Q: The target is the KH type-2 domain of ribosomal protein uS3 from Leptospira borgpetersenii serovar Hardjo-bovis: IRKFIQSRFSNAGVVKVVIERFPEKINVNLHTAKPGIVIGQKGSNIEAVKKILKTMTEKPVNLNIIEVK

The starting nanobody, numbered sequentially like the target, is: EVQLVESGGGLVKPGGSLRLSCAASGFTVSSFNMAWFRQAPGKEREFVSAISYSGSIKYADSVKGRFTISRDNAKNSLYLQMNSLRAEDTAVYYCARVQVVYGSIRPSWADYWGQGTLVTVSS

Backbone model:
């Protein structure tokens, strides 16, 4: 999961990815300098990430995007 | 199975207050990103407020200072305290579990919705 996120958003200035795995969910805090790139045009990037994370984990995902300076 | 049931809507005069409740089943409210949305007649569903799984809180600019989002782990419920209500706050209010929290949250980021509760602000 971490490697996928870092690879997908290498151009977004991702400085920290915090992942917590639980039996009922996956939590992801994504710290990025460029949240617009993470979201993508019309949200296209974030929708792709949601789909892939659901497929990889088969669990609900909580994704929190945190802008850093 | 996941269910969200809103309650607490009603008719209130301008300047009044209401507290909306959202009872959740099938998951723990404090463990997920949660949000309130609203939809006025003839308008699109719009973001009102959110609380992330980690406790970060967001409000739409139109409701800041008047509305307060909270949750209660013991009752597995999400709340929206609405003060200083105005006619433009009239809408059906929806509780949602959302997958993403950032900025103004999009309705497409919700994976479960409640049925809605009507709030009417009128003289």
């Amino acid at each position: 999961i971490r490697k996928f996120i870092q690879s997908r958003f290498s151009n977004a200035g991702v400085v920290k990815v915090v992942i917590e795995r639980f039996p009922e969910k996956i939590n992801v805090n994504l710290h990025t300098a460029k949240p617009g790139i993470v979201i993508g045009q019309k949200g296209s990037n974030i929708e792709a990430v949601k789909k892939i994370l659901k497929t990889m984990t088969e669990k609900p995902v909580n994704l929190n995007i945190i802008e850093v300076k | 199975e996941v269910q969200l049931v809103e309650s607490g809507g009603g008719l209130v005069k301008p300047g009044g207050s209401l507290r909306l409740s959202c009872a959740a089943s099938g998951f723990t409210v404090s463990s997920f990103n949660m949000a309130w949305f609203r939809q006025a007649p003839g308008k699109e569903r719009e973001f009102v407020s959110a609380i992330s799984y980690s406790g970060s809180i967001k409000y739409a600019d139109s409701v800041k200072g008047r509305f307060t989002i909270s949750r209660d782990n013991a009752k597995n419920s999400l709340y929206l305290q609405m003060n200083s209500l105005r006619a433009e706050d009239t809408a059906v209010y929806y509780c949602a579990r959302v997958q993403v929290v950032y900025g103004s949250i999009r309705p497409s980021w919700a994976d479960y919705w409640g049925q809605g509760t009507l709030v009417t602000v009128s003289s």

A: All structures and effects on binding here are computed, not measured.

Q: Binder Ser52 in CDR2 grazes target Asn64. Is serine 52 to asparagine expected to enhance or reduce affinity?

A: Expected to do neither. Asparagine makes the same marginal contact, so the starting design remains the reference, the best so far.

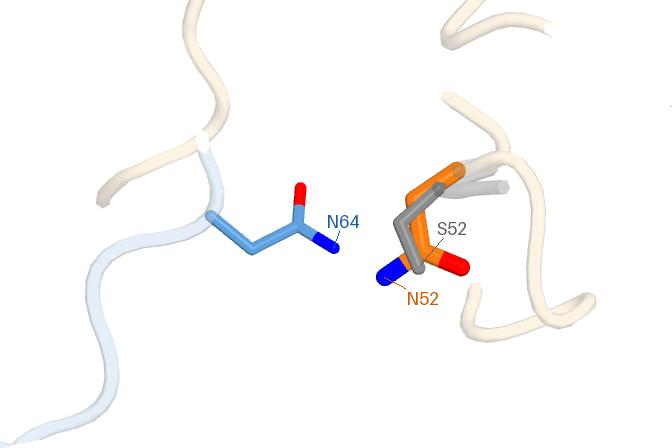
Serine 52 to asparagine beside target Asn64, with the old side chain gray, the new orange and the target blue. Here and below, any dashes link polar atoms that lie close in one sampled model; the text counts only contacts that most of the models share.

Q: Binder Gln99 in CDR3 hydrogen-bonds to target Lys50 and pairs backbones with Leu63. Characterise the outcome of glutamine 99 to tryptophan.

A: Improved predicted binding, making this the reference. Tryptophan keeps the pairing and lies against target Ile46, Lys50 and Leu63, probably burying more nonpolar surface. Binder Asp111 gains a salt bridge to target Lys50.

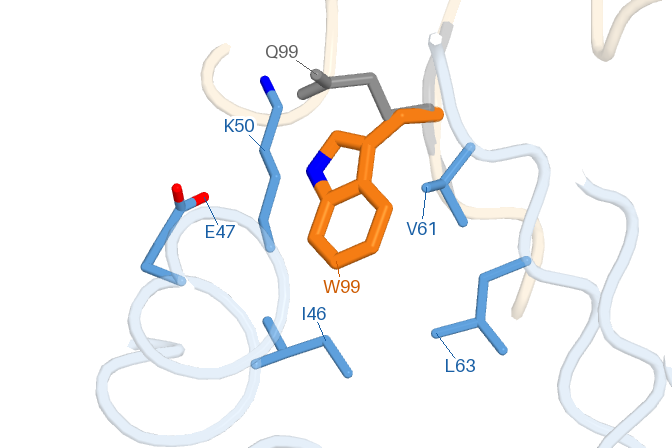
Glutamine 99 to tryptophan, with target Ile46, Lys50 and Leu63.

Q: Binder Asn33 in CDR1 hydrogen-bonds with target Asn62 and Leu63. Does binding get worse or better with asparagine 33 to tyrosine?

A: Far worse, most likely. No reliable binding arrangement emerges; perhaps the ring lacks room in this design.

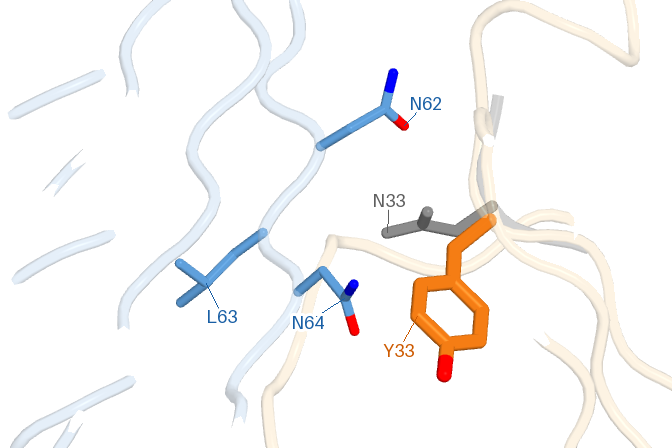
Asparagine 33 to tyrosine, overlaid on the earlier pose beside target Asn62, Leu63 and Asn64.

Q: Binder Tyr102 rests on target Pro35, Ile39 and Ile65 and hydrogen-bonds to Glu67. Is binding better after tyrosine 102 to phenylalanine, or not?

A: Not better; predicted to be about unchanged, so tyrosine stays. The packing survives without the hydrogen bond, suggesting the hydroxyl is dispensable.

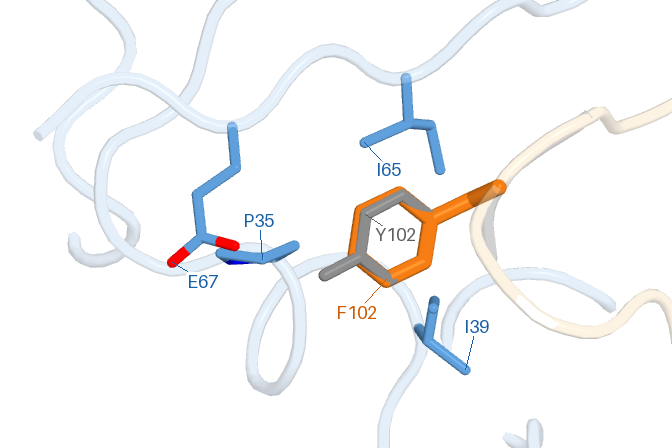
Tyrosine 102 to phenylalanine, with target Pro35, Ile39, Ile65 and Glu67.

Q: On that same patch, is tyrosine 102 to isoleucine expected to enhance or reduce affinity?

A: Expected to reduce it. Isoleucine reaches the same nonpolar residues, but binder Phe32 loses target Pro60, and binder Val100 loses target Ile65. Since phenylalanine is tolerated, the ring's shape probably matters.

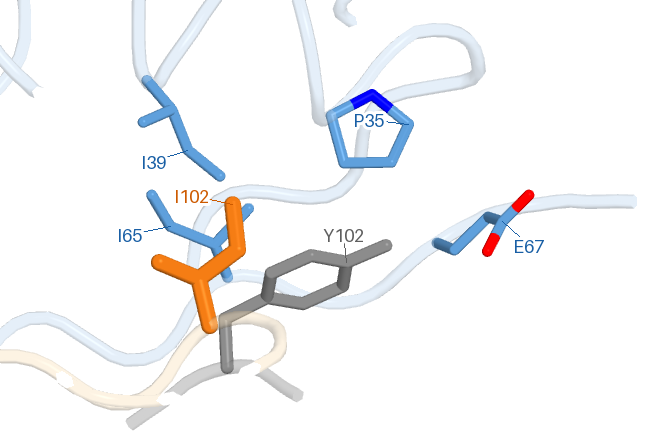
Tyrosine 102 to isoleucine, with target Pro35, Ile39, Ile65 and Glu67.

Q: Binder Trp99 covers target Ile46, Lys50 and Leu63. Characterise the outcome of tryptophan 99 to aspartate.

A: Impaired predicted binding. Aspartate forms salt bridges with target Lys50 and Lys54 but gives up packing against Ile46 and Leu63. Charge pairing apparently cannot replace that nonpolar cover.

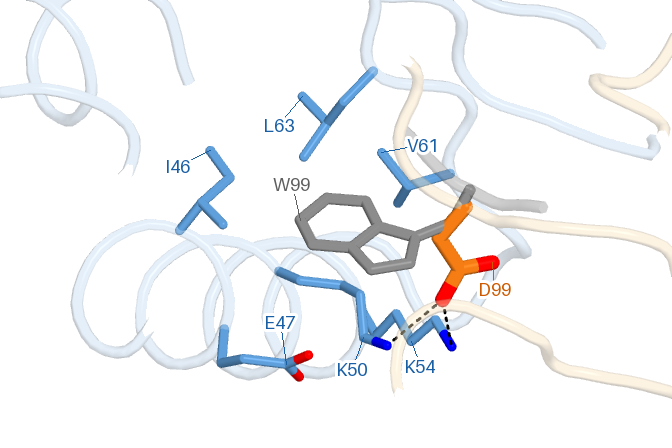
Tryptophan 99 to aspartate, with target Ile46, Lys50, Lys54 and Leu63.

Q: Binder Arg97 only brushes target Pro60. Does binding get worse or better with arginine 97 to phenylalanine?

A: Worse, most likely. The ring settles on that proline, but binder Val101 loses its backbone hydrogen bonds to target Leu63 and Ile65. The disturbed strand pairing probably outweighs the local gain.

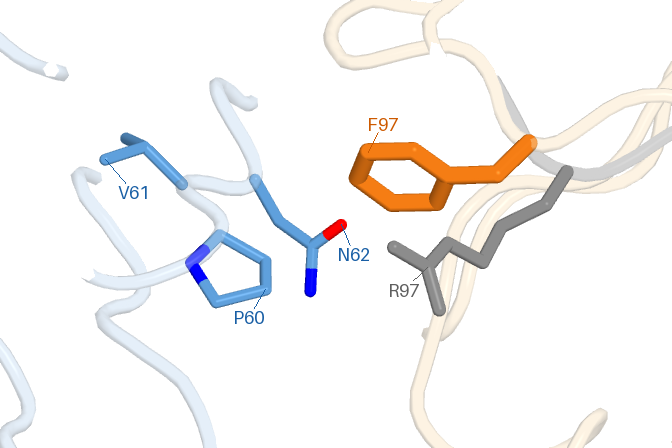
Arginine 97 to phenylalanine, with target Pro60, Val61 and Asn62.

Q: Binder Tyr53 contacts target Asn27, Asn29 and Asn62; binder Val101 pairs with target Leu63 and Ile65; binder Ser104 has no lasting contact. Is binding better after tyrosine 53 to aspartate, valine 101 to tryptophan and serine 104 to proline together?

A: Better, yes, by prediction, and this becomes the reference. Aspartate forms a salt bridge with target Lys25 and a hydrogen bond to Asn27, tryptophan keeps the backbone pairing, and proline makes no steady contact. CDR1 trades hydrogen bonds to target Asn62 for others to Glu24. The new charge pair may help, but no single replacement can take the credit.

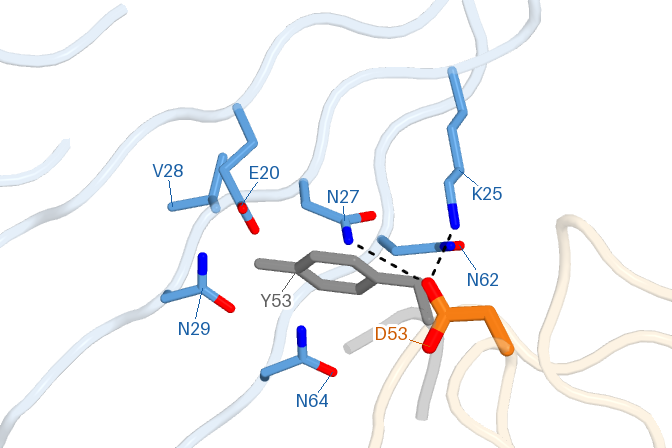
Tyrosine 53 to aspartate, with target Lys25, Asn27, Asn29 and Asn62.

Q: Binder Asn33 now scarcely reaches target Asn62. Is asparagine 33 to tyrosine expected to enhance or reduce affinity here?

A: Expected to enhance it, giving a new reference. The ring lies against target Asn62 and Leu63, although binder Thr28 loses its hydrogen bonds to target Glu24. This replacement was strongly disfavored earlier, so the intervening shift in CDR1 contacts may have made room for it.

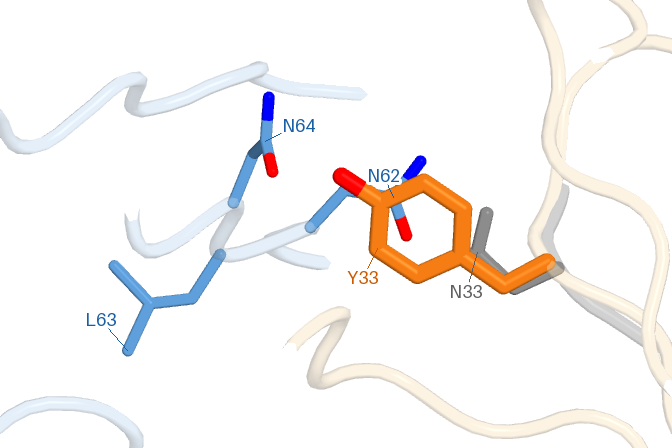
Asparagine 33 to tyrosine, with target Asn62, Leu63 and Asn64.

Q: Binder Trp101 pairs with target Leu63 and Ile65 and leans on Asn64. Characterise the outcome of tryptophan 101 to threonine.

A: Greatly impaired predicted binding. Threonine keeps the pairing and hydrogen-bonds to target Asn64, while binder Tyr33 loses target Leu63. The large ring seems to support packing that a small polar group cannot.

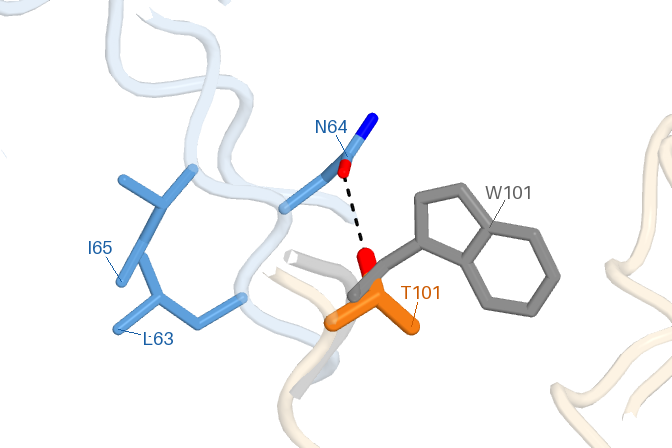
Tryptophan 101 to threonine, with target Leu63, Asn64 and Ile65.

Q: Binder Trp99 still covers target Ile46, Lys50 and Leu63. Does binding get worse or better with tryptophan 99 to arginine?

A: Worse, most likely. Arginine reaches target Pro60, Val61 and Asn62 but stops packing against Ile46 and Leu63, and binder Asp111 loses its salt bridge. As with aspartate, polar contacts appear a poor substitute for the ring.

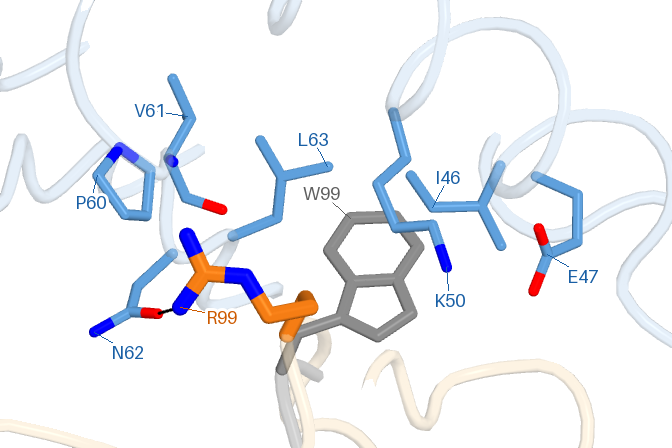
Tryptophan 99 to arginine, with target Ile46, Lys50, Val61, Asn62 and Leu63.

Q: Binder Asp53 engages target Lys25 and Asn27. Is binding better after aspartate 53 to threonine, or not?

A: Not. It's predicted to be far worse, with no dependable placement of the binder. Threonine cannot form the salt bridge, which suggests this reference relies on the negative charge.

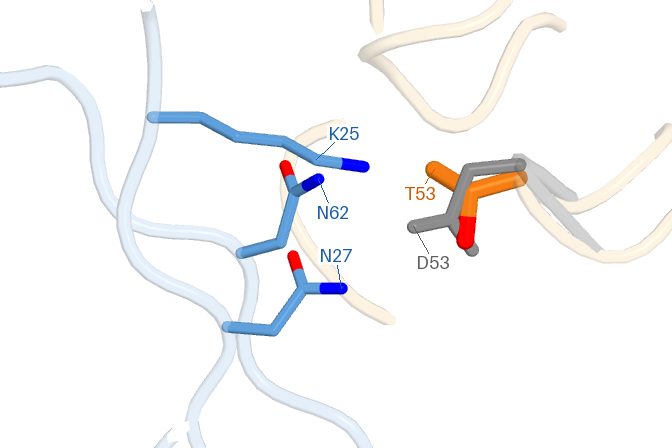
Aspartate 53 to threonine, overlaid on the earlier pose beside target Lys25 and Asn27.

Q: Binder Asp53 and Asp111 pair with target Lys25 and Lys50 respectively, while binder Val100 skims target Ile46, Leu63 and Ile65. Are aspartate 53 to glutamine, valine 100 to leucine and aspartate 111 to arginine together expected to enhance or reduce affinity?

A: Expected to reduce it sharply. Leucine packs more closely on its patch, but glutamine hardly reaches the target. Arginine pairs with target Glu47 while sitting near the like-charged Lys50. Losing the lysine salt bridges is a plausible cause, though the effects cannot be separated.

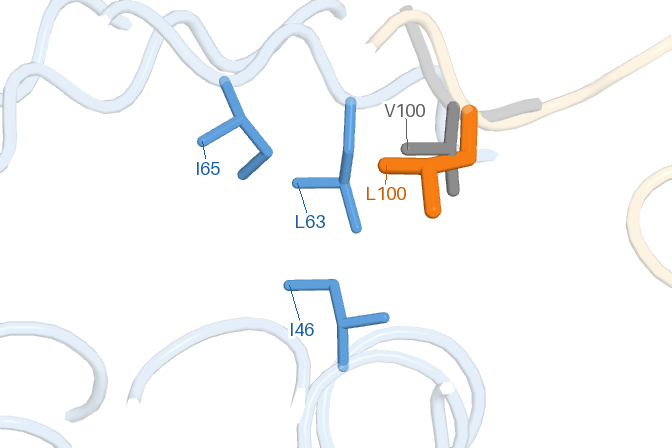
Valine 100 to leucine, with target Ile46, Leu63 and Ile65.

Q: Binder Phe32 lies against target Glu24, Lys25 and Pro60, binder Val100 skims its nonpolar patch, and binder Arg106 grazes target Ile39. Characterise the outcome of phenylalanine 32 to valine, valine 100 to tyrosine and arginine 106 to glutamate.

A: Severely impaired predicted binding. The modelled complex is too uncertain for contacts to explain why. Lost packing at binder position 32 and crowding at 100 are both possible.

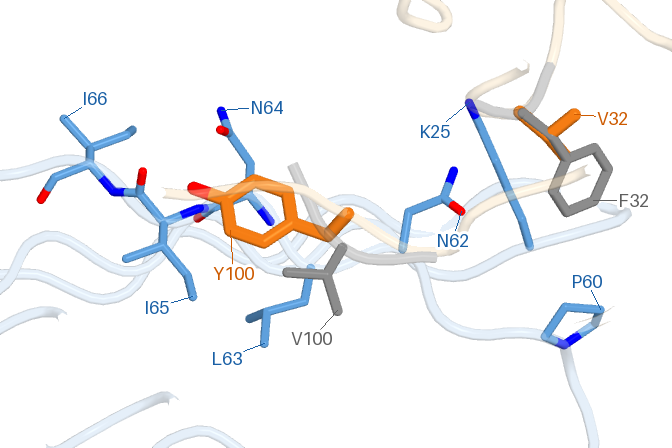
Valine 100 to tyrosine and phenylalanine 32 to valine, overlaid on the earlier pose beside target Lys25, Pro60, Leu63 and Ile65.

Q: Binder Thr28 has no stable contact, Val100 has its light ones, and Ser108 brushes target Glu47. Does binding get worse or better with threonine 28 to tyrosine, valine 100 to threonine and serine 108 to lysine?

A: Much worse, most likely. Tyrosine just reaches target Glu24, while threonine and lysine hydrogen-bond to the backbones of target Leu63 and Lys42 respectively. However, binder Trp101 loses its backbone bond to target Leu63, binder Tyr33 loses its packing there, and binder Asp53 loses its bond to target Asn27. Threonine may compete for the strand edge, but its effect is not isolated.

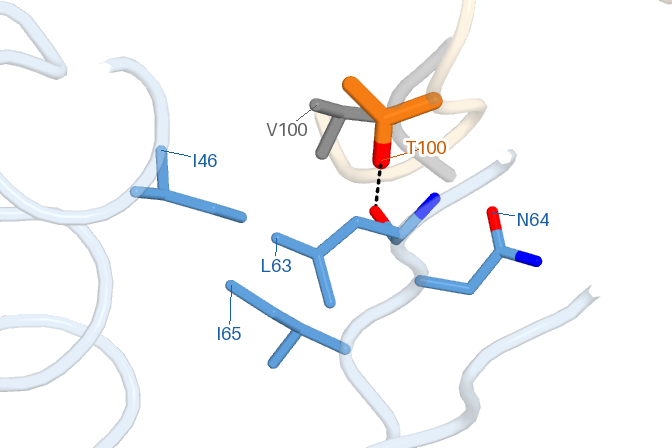
Valine 100 to threonine, with target Ile46, Leu63 and Ile65.

Q: Binder Tyr102 sits on target Pro35, Ile39 and Ile65. Is binding better after tyrosine 102 to arginine, or not?

A: Not. It's predicted to be far worse, without a trustworthy bound structure. A flexible, charged side chain probably suits this nonpolar patch poorly.

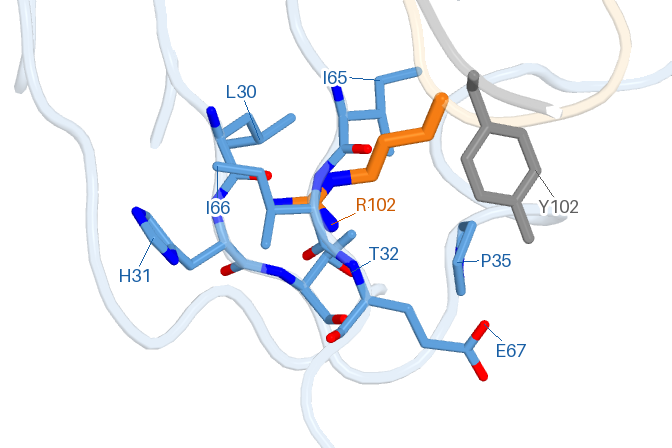
Tyrosine 102 to arginine, overlaid on the earlier pose beside target Pro35, Ile65 and Glu67.

Q: Which design is best overall?

A: The one carrying Tyr33, Asp53, Trp99, Trp101 and Pro104. It is predicted to bind far better than the start, with a confidently modelled interface.

Its sequence is: EVQLVESGGGLVKPGGSLRLSCAASGFTVSSFYMAWFRQAPGKEREFVSAISDSGSIKYADSVKGRFTISRDNAKNSLYLQMNSLRAEDTAVYYCARVWVWYGPIRPSWADYWGQGTLVTVSS

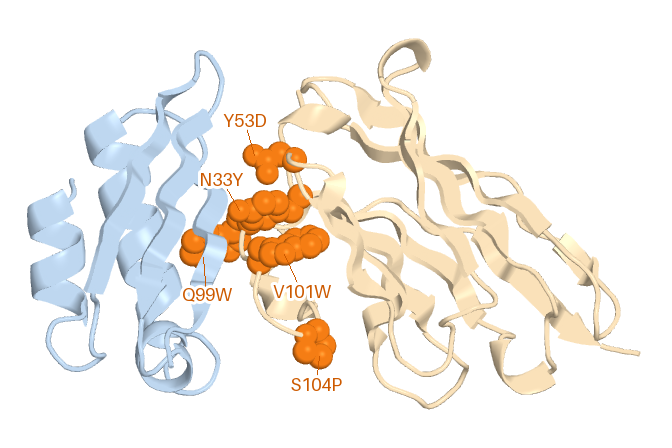
The final complex, with the target pale blue, the binder pale orange and the replaced side chains as orange spheres.

Q: What does this target want from a binder?

A: The predictions favor a CDR3 whose backbone, at positions 99 and 101, pairs with the target strand at Leu63 and Ile65. Around it they favor aromatic side chains: tryptophan at 99 between the target's helix and strand, tryptophan at 101 over target Asn64, and tyrosine or phenylalanine at 102 on target Pro35, Ile39 and Ile65. Binder Asp53 and Asp111 complement target Lys25 and Lys50. Binder Phe32 and Tyr33 add packing, though that tyrosine is favored only after the joint replacements at 53, 101 and 104.

They disfavor charged residues at binder positions 99 and 102, isoleucine at 102, threonine at 53 or 101, and new contacts that come at the cost of the backbone pairing.